# Mutating a minibinder against a GCN5-related N-acetyltransferase

The target was a GCN5-related N-acetyltransferase from Candidatus Levybacteria.

Target sequence: MEELREQVGPNIELRDGAIEDIPQIKELLMESWLEHAQKEPEILDEETMKKEDVGSIYREAYDNSDLFFVRIAEINGQFAGVIKVNIERPEPFWKHRQIARVEDIAVVNEFRRQGVGRKLFRNAKKIAKERGIEQIHSRVYTFNYPMIKLMESEGCHSPHQLYTTPTDKS

Starting binder: MSFYQYLAELKREMKALGGDPAKWREAIARAAERAAAEDDPESRRIADALLELVRRLREIDDADEFLLQFSTIARRLMPSPSGLI

Predicted starting complex, target first:
């Protein structure tokens, strides 16, 4: 209905990631990773995730800006989300010489459903295009419906799915 | 020392060696030796991944292609939870 009032969205500001963001990035990603392990306990190992060296992963990205980029979203000066993109060589039978792969995209819970993830993803597409990269990839778990809807609304489709089962299941 | 710490050290070392894939393969092999010397299971997995990296990069002589392939393959051999979306 219109009650369809024009939505007044928050002022979402984007900037490059910096070393000072690593503690907040680690906290946000750890929360997201543990949720994934809870949703997919047959294949994901929570204890291994807790040991991951997020600091070194993000320092590598900052030190190698030709192969990675990290963008931070802020609302009212507060950390609201992160996207990390890797530039990669796909398998030899792919048409594209390079692709941009979204490695992390996560939004702080209190700032969800305000367009943060969409703005991060659109910005990632823009940066990839500016670098001459014509394809962007995301691997999204099927339980993450909000992210799936975001990706589809941004023009993505899923060309395949991963199916899995324990070998002792009839 | 984590796999990503090895990668960070390697990229710094490779920058210092200039654009020479042969020297870069040697640097990766030396890092594999350092990882193997740590004598623990995680370091052995890292050493194996670094040796496989050398094998897959054996025929790449273009410096820019080498770096792109290096980064891509390293993440496939030792993936992290980064990438869970």
């Amino acid at each position: 209905m219109e009650e369809l009032r024009e939505q007044v969205g928050p002022n979402i500001e984007l900037r490059d990631g910096a070393i000072e963001d690593i503690p907040q990035i680690k906290e946000l990603l750890m929360e997201s990773w543990l949720e994934h392990a809870q949703k997919e306990p047959e294949i994901l190992d929570e204890e291994t995730m807790k040991k991951e060296d997020v600091g070194s992963i993000y320092r590598e990205a900052y030190d190698n800006s030709d192969l990675f980029f990290v963008r931070i979203a802020e609302i009212n000066g507060q950390f609201a989300g992160v996207i990390k993109v890797n530039i990669e060589r796909p398998e030899p039978f792919w048409k594209h010489r390079q692709i941009a792969r979204v490695e992390d995209i996560a939004v702080v819970n209190e700032f969800r459903r305000q367009g943060v993830g969409r703005k991060l993803f659109r910005n990632a597409k823009k940066i990839a295009k500016e670098r001459g990269i014509e394809q962007i990839h995301s691997r999204v778990y099927t339980f993450n419906y909000p992210m799936i809807k975001l990706m589809e609304s941004e023009g993505c489709h899923s060309p395949h799915q991963l199916y899995t089962t324990p070998t002792d299941k009839s | 020392m984590s796999f990503y710490q090895y990668l960070a050290e390697l990229k710094r070392e490779m920058k210092a060696l200039g654009g020479d894939p042969a020297k870069w393969r040697e640097a990766i092999a030396r890092a594999a030796e350092r990882a193997a010397a740590e004598d623990d299971p995680e370091s052995r997995r890292i050493a194996d991944a670094l040796l496989e990296l050398v094998r897959r990069l054996r025929e790449i002589d273009d410096a820019d292609e080498f770096l792109l392939q290096f980064s891509t393959i390293a993440r496939r051999l030792m993936p992290s939870p980064s990438g869970l979306i």

All structures and binding effects here are model predictions, and experiments might show something different.

## Round 1: Q5M/L84R

In the binder's first helix, Q5 hydrogen-bonded to target D53. In its C-terminal tail, L84 nestled against target W33, H36, L44, M49 and Y141. The predicted verdict on Q5M/L84R was reduced binding, so the starting design remained the incumbent. No reliable complex emerged, plausibly because arginine brought a charge into a largely hydrophobic pocket.

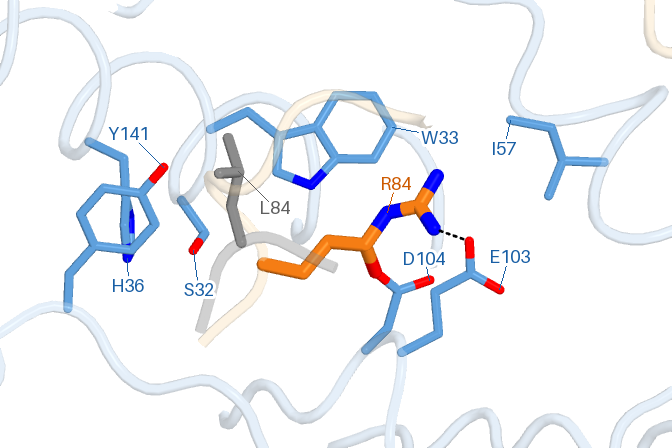
L84R near target W33, H36 and Y141, with the old side chain gray, the new one orange and target residues blue. Throughout, dashed lines are the polar contacts of just the one model drawn; a bond that most other predictions lack is treated as absent in the text.

## Round 2: S82K/I85Y

Binder S82, in the tail, touched target E103 and hydrogen-bonded to D104. The terminal I85 contacted target V102, I105, V140 and M147, while its backbone bonded to H36 and Y141. S82K/I85Y left a weaker predicted binder and was discarded. Its placement was uncertain; tyrosine may have been too large for the isoleucine's pocket, though lysine could also have contributed.

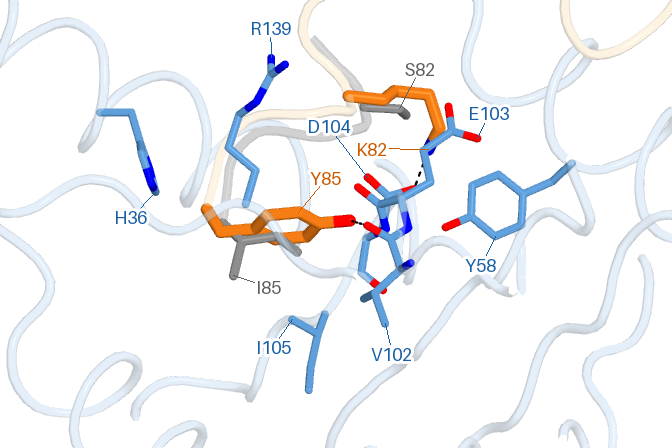
I85Y and S82K near target V102, E103, D104 and I105.

## Round 3: L68A/I85E

Binder L68, in helix 4, lay against target I87, E88, R89 and Q98, and I85 occupied its nonpolar pocket. As for L68A/I85E, the binder was predicted to bind worse and was dropped. No dependable binding mode was found. Alanine presumably sacrificed packing, and glutamate would be costly to bury.

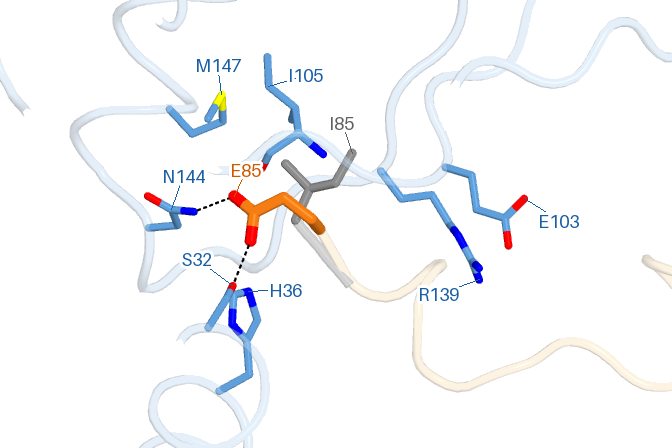
I85E near target H36, I105 and M147.

## Round 4: Y4E/R75S

Binder Y4, in helix 1, rested on target S56 and I57. R75, in helix 4, contacted target F68 and formed a salt bridge with E60, despite the nearby positive R101. The computed verdict on Y4E/R75S was reduced binding, and the incumbent stood. The model could not settle on a complex, perhaps because both mutations made the binder more negative opposite an acidic surface.

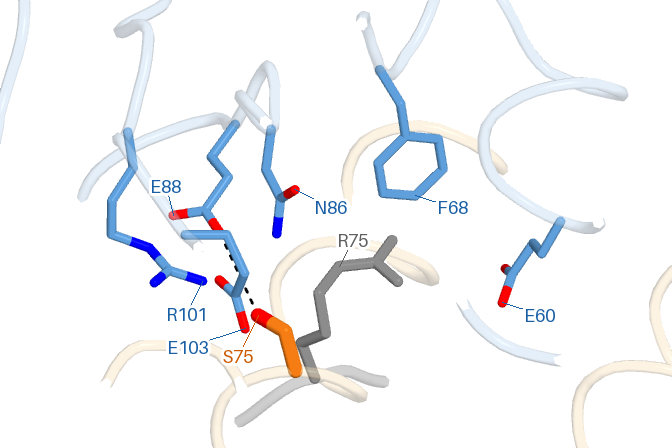
R75S near target E60, F68 and R101.

## Round 5: T72D/S82D

Binder T72, in helix 4, touched target E88 and R89 and hydrogen-bonded to the R89 backbone; S82 sat by target E103 and D104. T72D/S82D weakened predicted binding and was rejected. The resulting arrangement was unreliable, but each aspartate would have faced acidic neighbors, suggesting repulsion.

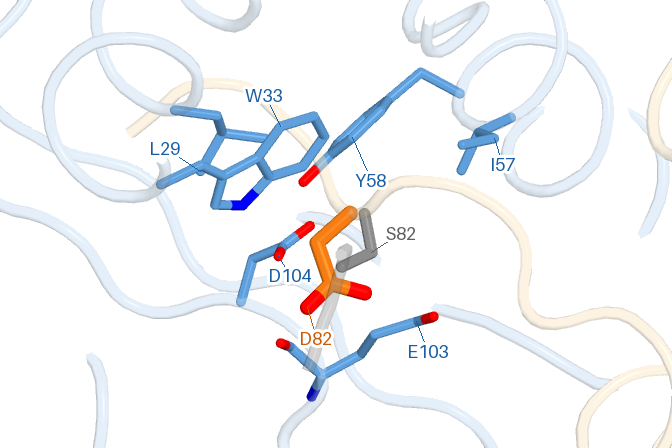
S82D laid onto the earlier design's pose, near target E103 and D104.

## Round 6: Q5R/I85V

Binder Q5 bonded to target D53, and I85 anchored the tail's end. With Q5R/I85V, the binder was predicted to bind about as well as before, so the incumbent stayed. R5 only grazed target D53 and S56. V85 lost target V102 but kept the other packing and the backbone bonds, suggesting that a smaller branched hydrophobe sufficed. The Q5 hydrogen bond also appeared dispensable, pointing to L84R as the likelier problem in round 1.

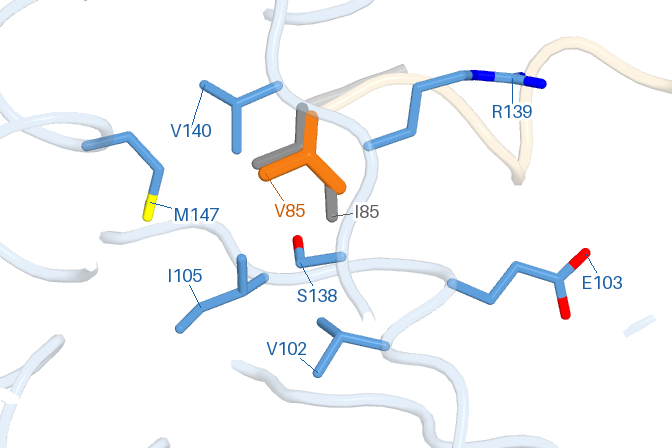
I85V near target V102, I105, V140 and M147.

## Round 7: E65N/R76L

In binder helix 4, E65 formed a salt bridge with target R89, while R76 paired with target E91 and bonded to the R89 backbone. The modelled verdict on E65N/R76L was reduced binding, and it was set aside. No trustworthy structure resulted. Neutralizing both residues probably removed the charge matching along this target loop.

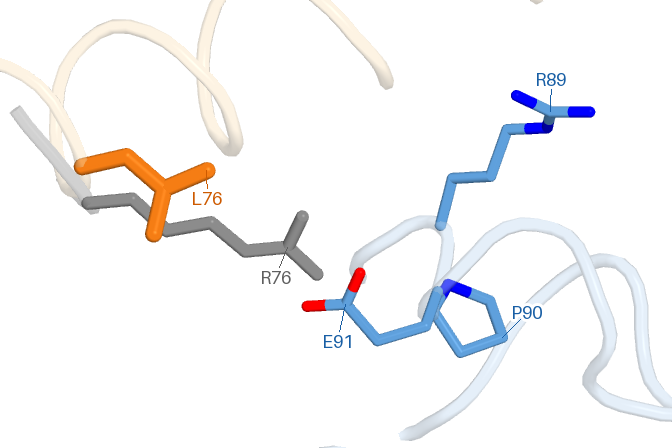
R76L near target R89, P90 and E91.

## Round 8: E65D/L67K/L68M/R75Y

These mutations all lay in binder helix 4. E65 paired with target R89, binder L67 brushed the target's own L67, L68 leaned on target I87 and its neighbors, and R75 bridged to target E60. The combination left a weaker predicted binder and was not kept. With charge and shape altered together and no credible docking, the cause could not be assigned.

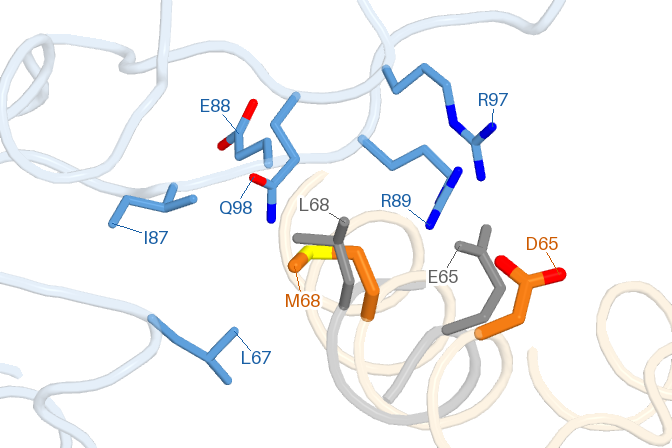
L68M and E65D near target I87, E88, R89 and Q98.

## Round 9: K11Y/K15R

In binder helix 1, K11 made a salt bridge with target E60, and K15 hydrogen-bonded to the backbone of target D63. As for K11Y/K15R, the binder was predicted to bind far better and became the incumbent. Y11 hydrogen-bonded to target E60 and lay across E60, N64 and L67. R15 bonded to target N64 and formed a salt bridge with D66. The ring's broad surface and arginine's multiple hydrogen-bond donors probably suited this patch, although their contributions were not separated.

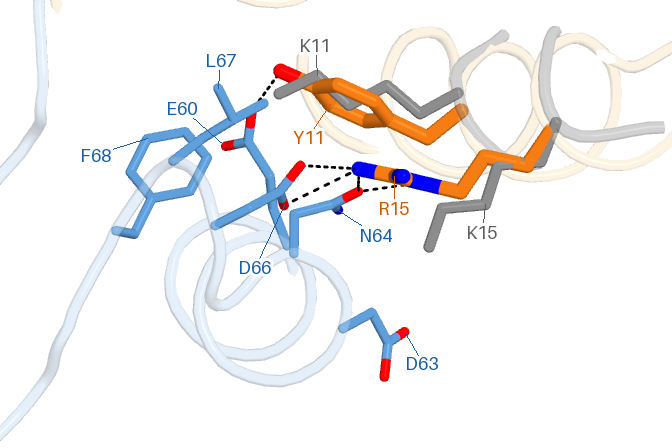
K11Y and K15R near target E60, N64, D66 and L67.

## Round 10: E9I/L17A

Binder E9 and L17, both in helix 1, had no persistent target contacts. The predicted verdict on E9I/L17A was improved binding, and it became the incumbent. Neither new residue engaged the target, though binder Y4 now touched target E60. The contacts did not really explain the gain; a subtle repositioning of the helix was possible.

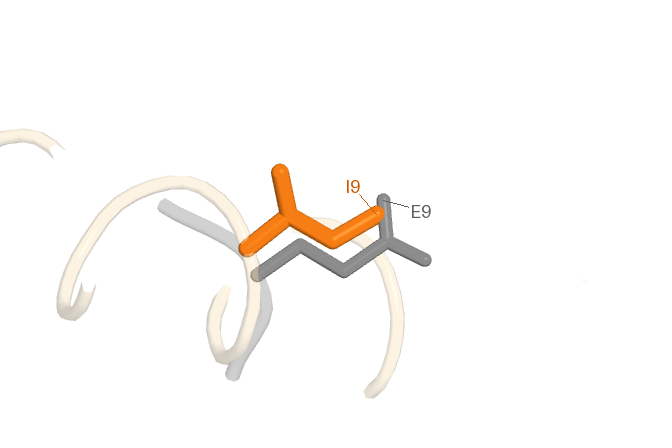
E9I, with no target residue close enough to be drawn.

## Round 11: L7K/R15H/S71I/G83S

In helix 1, binder L7 skimmed target E60 and R15 held target N64 and D66. Binder S71, in helix 4, lightly touched target L67, F68 and I87, and the tail's G83 grazed target E103, D104 and R139. These mutations left a far weaker predicted binder and were rejected.

K7 gained a salt bridge to target E60 as binder R75 switched from E60 to E88. I71 packed against target L67 and F68, and S83 remained marginal. H15, however, lost all lasting contact. That loss was a plausible cause, and the added contacts did not rescue the design.

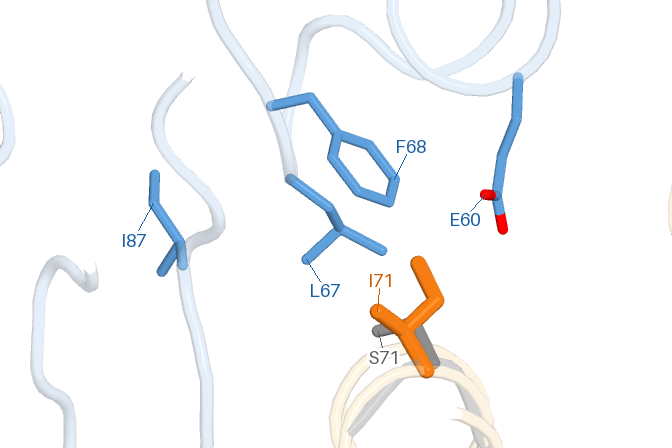
S71I near target L67, F68 and I87.

## Round 12: Y4R/A29E

Binder Y4 contacted target S56, I57 and E60; A29, in helix 2, made no stable contact. With Y4R/A29E, expected binding ended up about the same, and the incumbent was retained. R4 kept the S56 and I57 packing and formed salt bridges with target E52 and E60, while E29 stayed uninvolved. Binder R75 traded target E60 for E88, and binder S2 released target D53, so gains and losses may have cancelled.

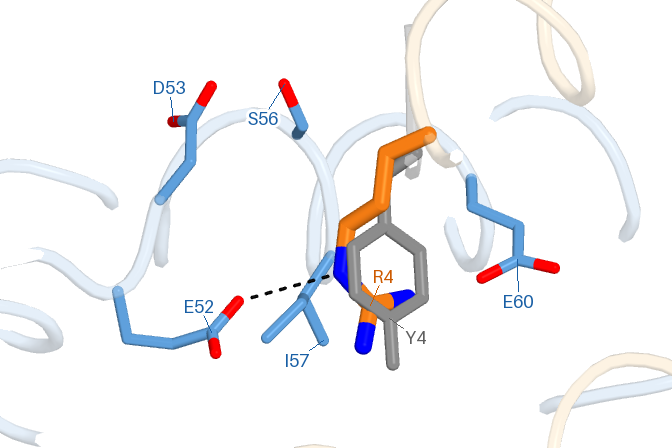
Y4R near target E52, S56, I57 and E60.

## Round 13: Y4R/A47R

Binder Y4 again started against target S56, I57 and E60, while A47, in helix 3, had no sustained contact. The computed verdict on Y4R/A47R was essentially unchanged binding, so it was not adopted. R4 preserved the S56 and I57 packing and paired with target E60; R47 found no partner. Binder R75 again gained target E88 and S2 lost target D53, reinforcing the impression of an even exchange.

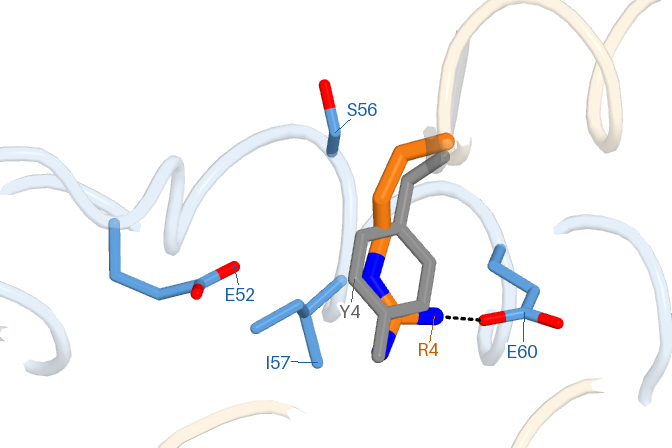
Y4R near target S56, I57 and E60.

## Round 14: R15Q/E65D

Binder R15 engaged target N64 and D66, and E65 paired with target R89. R15Q/E65D left a weaker predicted binder, and the incumbent held. D65 kept its salt bridge, whereas Q15 only brushed target D63 and N64. Binder R75 also lost a bridge to target E103, and P81 a backbone bond to target W33. Together with round 11, this suggested that position 15 benefited from arginine's reach and charge.

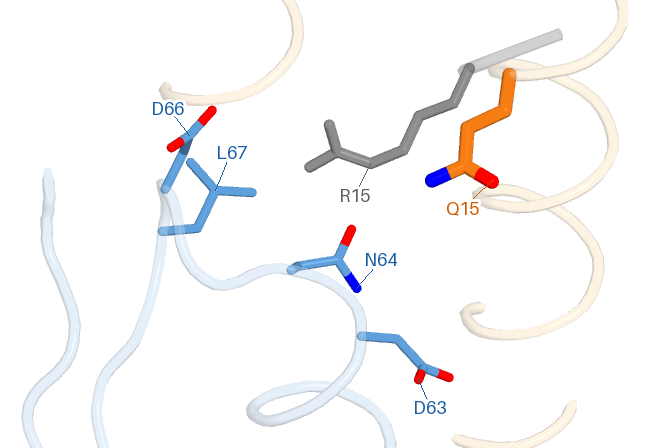
R15Q near target D63, N64 and D66.

## Round 15: E65R/Q69I/S80A/S82R

Binder E65 and Q69, in helix 4, met target R89; in the tail, S80 touched target E52 and S82 touched target E103. As for these mutations, the binder was predicted to bind far worse and was discarded. I69, A80 and R82 kept those partners, but R65 placed a positive charge beside target R89. Replacing attraction with repulsion was the clearest suspect, although binder R75 also lost its bridge to target E103.

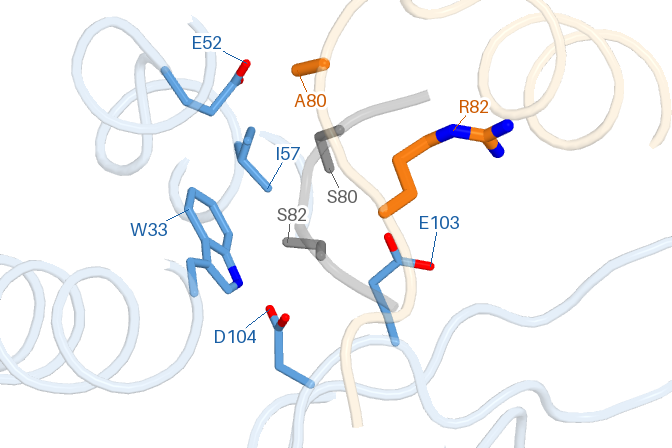
S82R and S80A near target E52, E103 and D104.

## Round 16: Y4R/W24Y/I73E/P81I

Binder Y4 lay on target S56, I57 and E60, while W24 (helix 2) and I73 (helix 4) lacked consistent contacts. The tail's P81 rested against target W33, M49 and E52, its backbone bonding to W33. The modelled verdict on this set was improved binding, making it the incumbent.

I81 kept that packing, but its backbone now bonded to target E52, plausibly using the amide hydrogen that proline lacks. R4 paired with target E60, binder R75 moved to target E88, and S2 released target D53. Since Y4R had appeared neutral earlier, P81I was an attractive explanation, though indirect effects from the noncontacting Y24 and E73 remained possible.

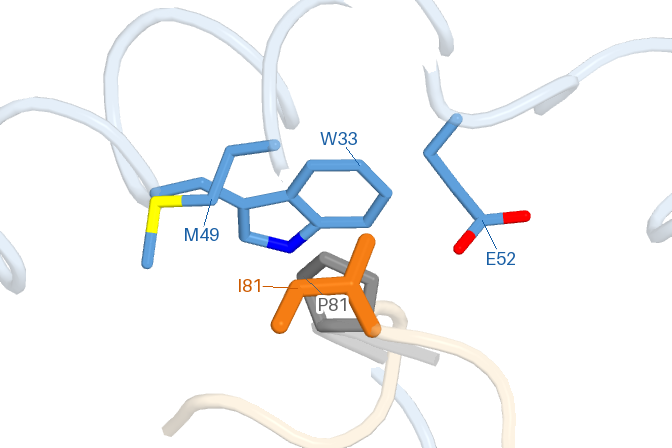
P81I near target W33, M49 and E52.

## Round 17: T72N/S80H

Binder T72 touched target R89 and bonded to its backbone, while S80 skirted target E52, I57 and E103. T72N/S80H left a far weaker predicted binder and was rejected. N72 preserved the R89 contacts, and H80 contacted target I57 and bonded to E103. Neighboring binder residues suffered, however: R75 lost target F68, R76 its bond to the R89 backbone, and S82 its contact with target W33. The larger side chains may have displaced them.

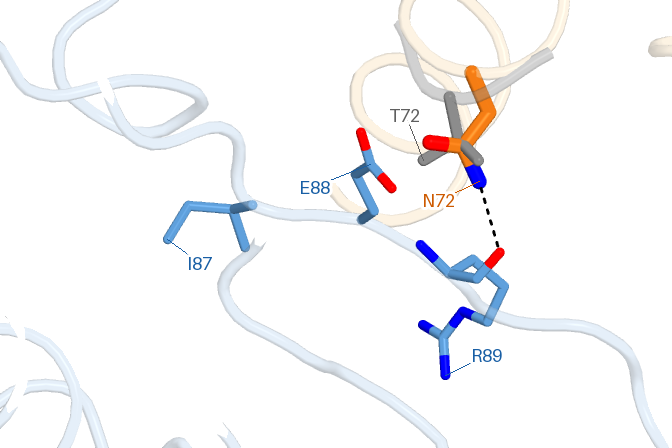
T72N near target I87, E88 and R89.

## What the target wants from a binder

The best design came from round 16. It carried Y4R/E9I/K11Y/K15R/L17A/W24Y/I73E/P81I and was predicted to bind far better than the start, with a confidently modelled interface.

Final binder: MSFRQYLAILYREMRAAGGDPAKYREAIARAAERAAAEDDPESRRIADALLELVRRLREIDDADEFLLQFSTEARRLMPSISGLI

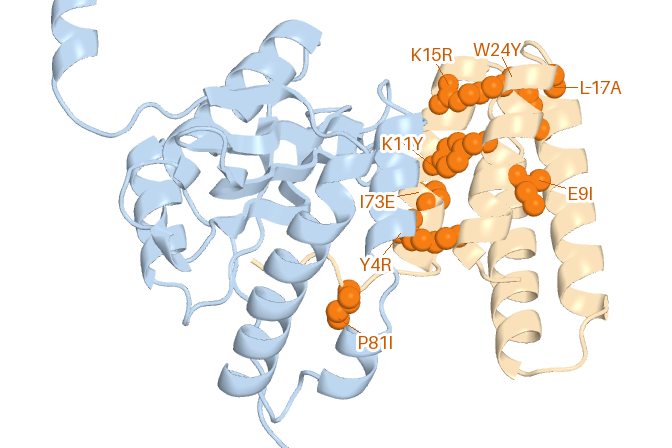
The final complex, with the target pale blue, the binder pale orange and side chains that differ from the start as orange spheres.

The predictions favored a hydrophobic tail, although mutations always came in groups, so preferences at single positions remain inferences. Binder position 81 suited isoleucine against target W33 and M49, position 84 leucine in the pocket around target W33 and Y141, and position 85 isoleucine or valine beside target I105, V140 and M147.

On helix 1, they favored Y11 across target E60, N64 and L67, and R15 reaching target D66. Position 4 accepted tyrosine or arginine over target I57. On helix 4, they favored an acidic residue at 65 facing target R89, the packing of L68 and T72, and arginines at 75 and 76 facing target E88 and E91.

The predictions argued against charges in the tail's hydrophobic pockets, a bulky aromatic at 85, and like charges opposite target R89 or the acidic patches. They also favored keeping small residues at 80 and 82, since every design that enlarged either had weaker predicted binding, even when it gained a contact.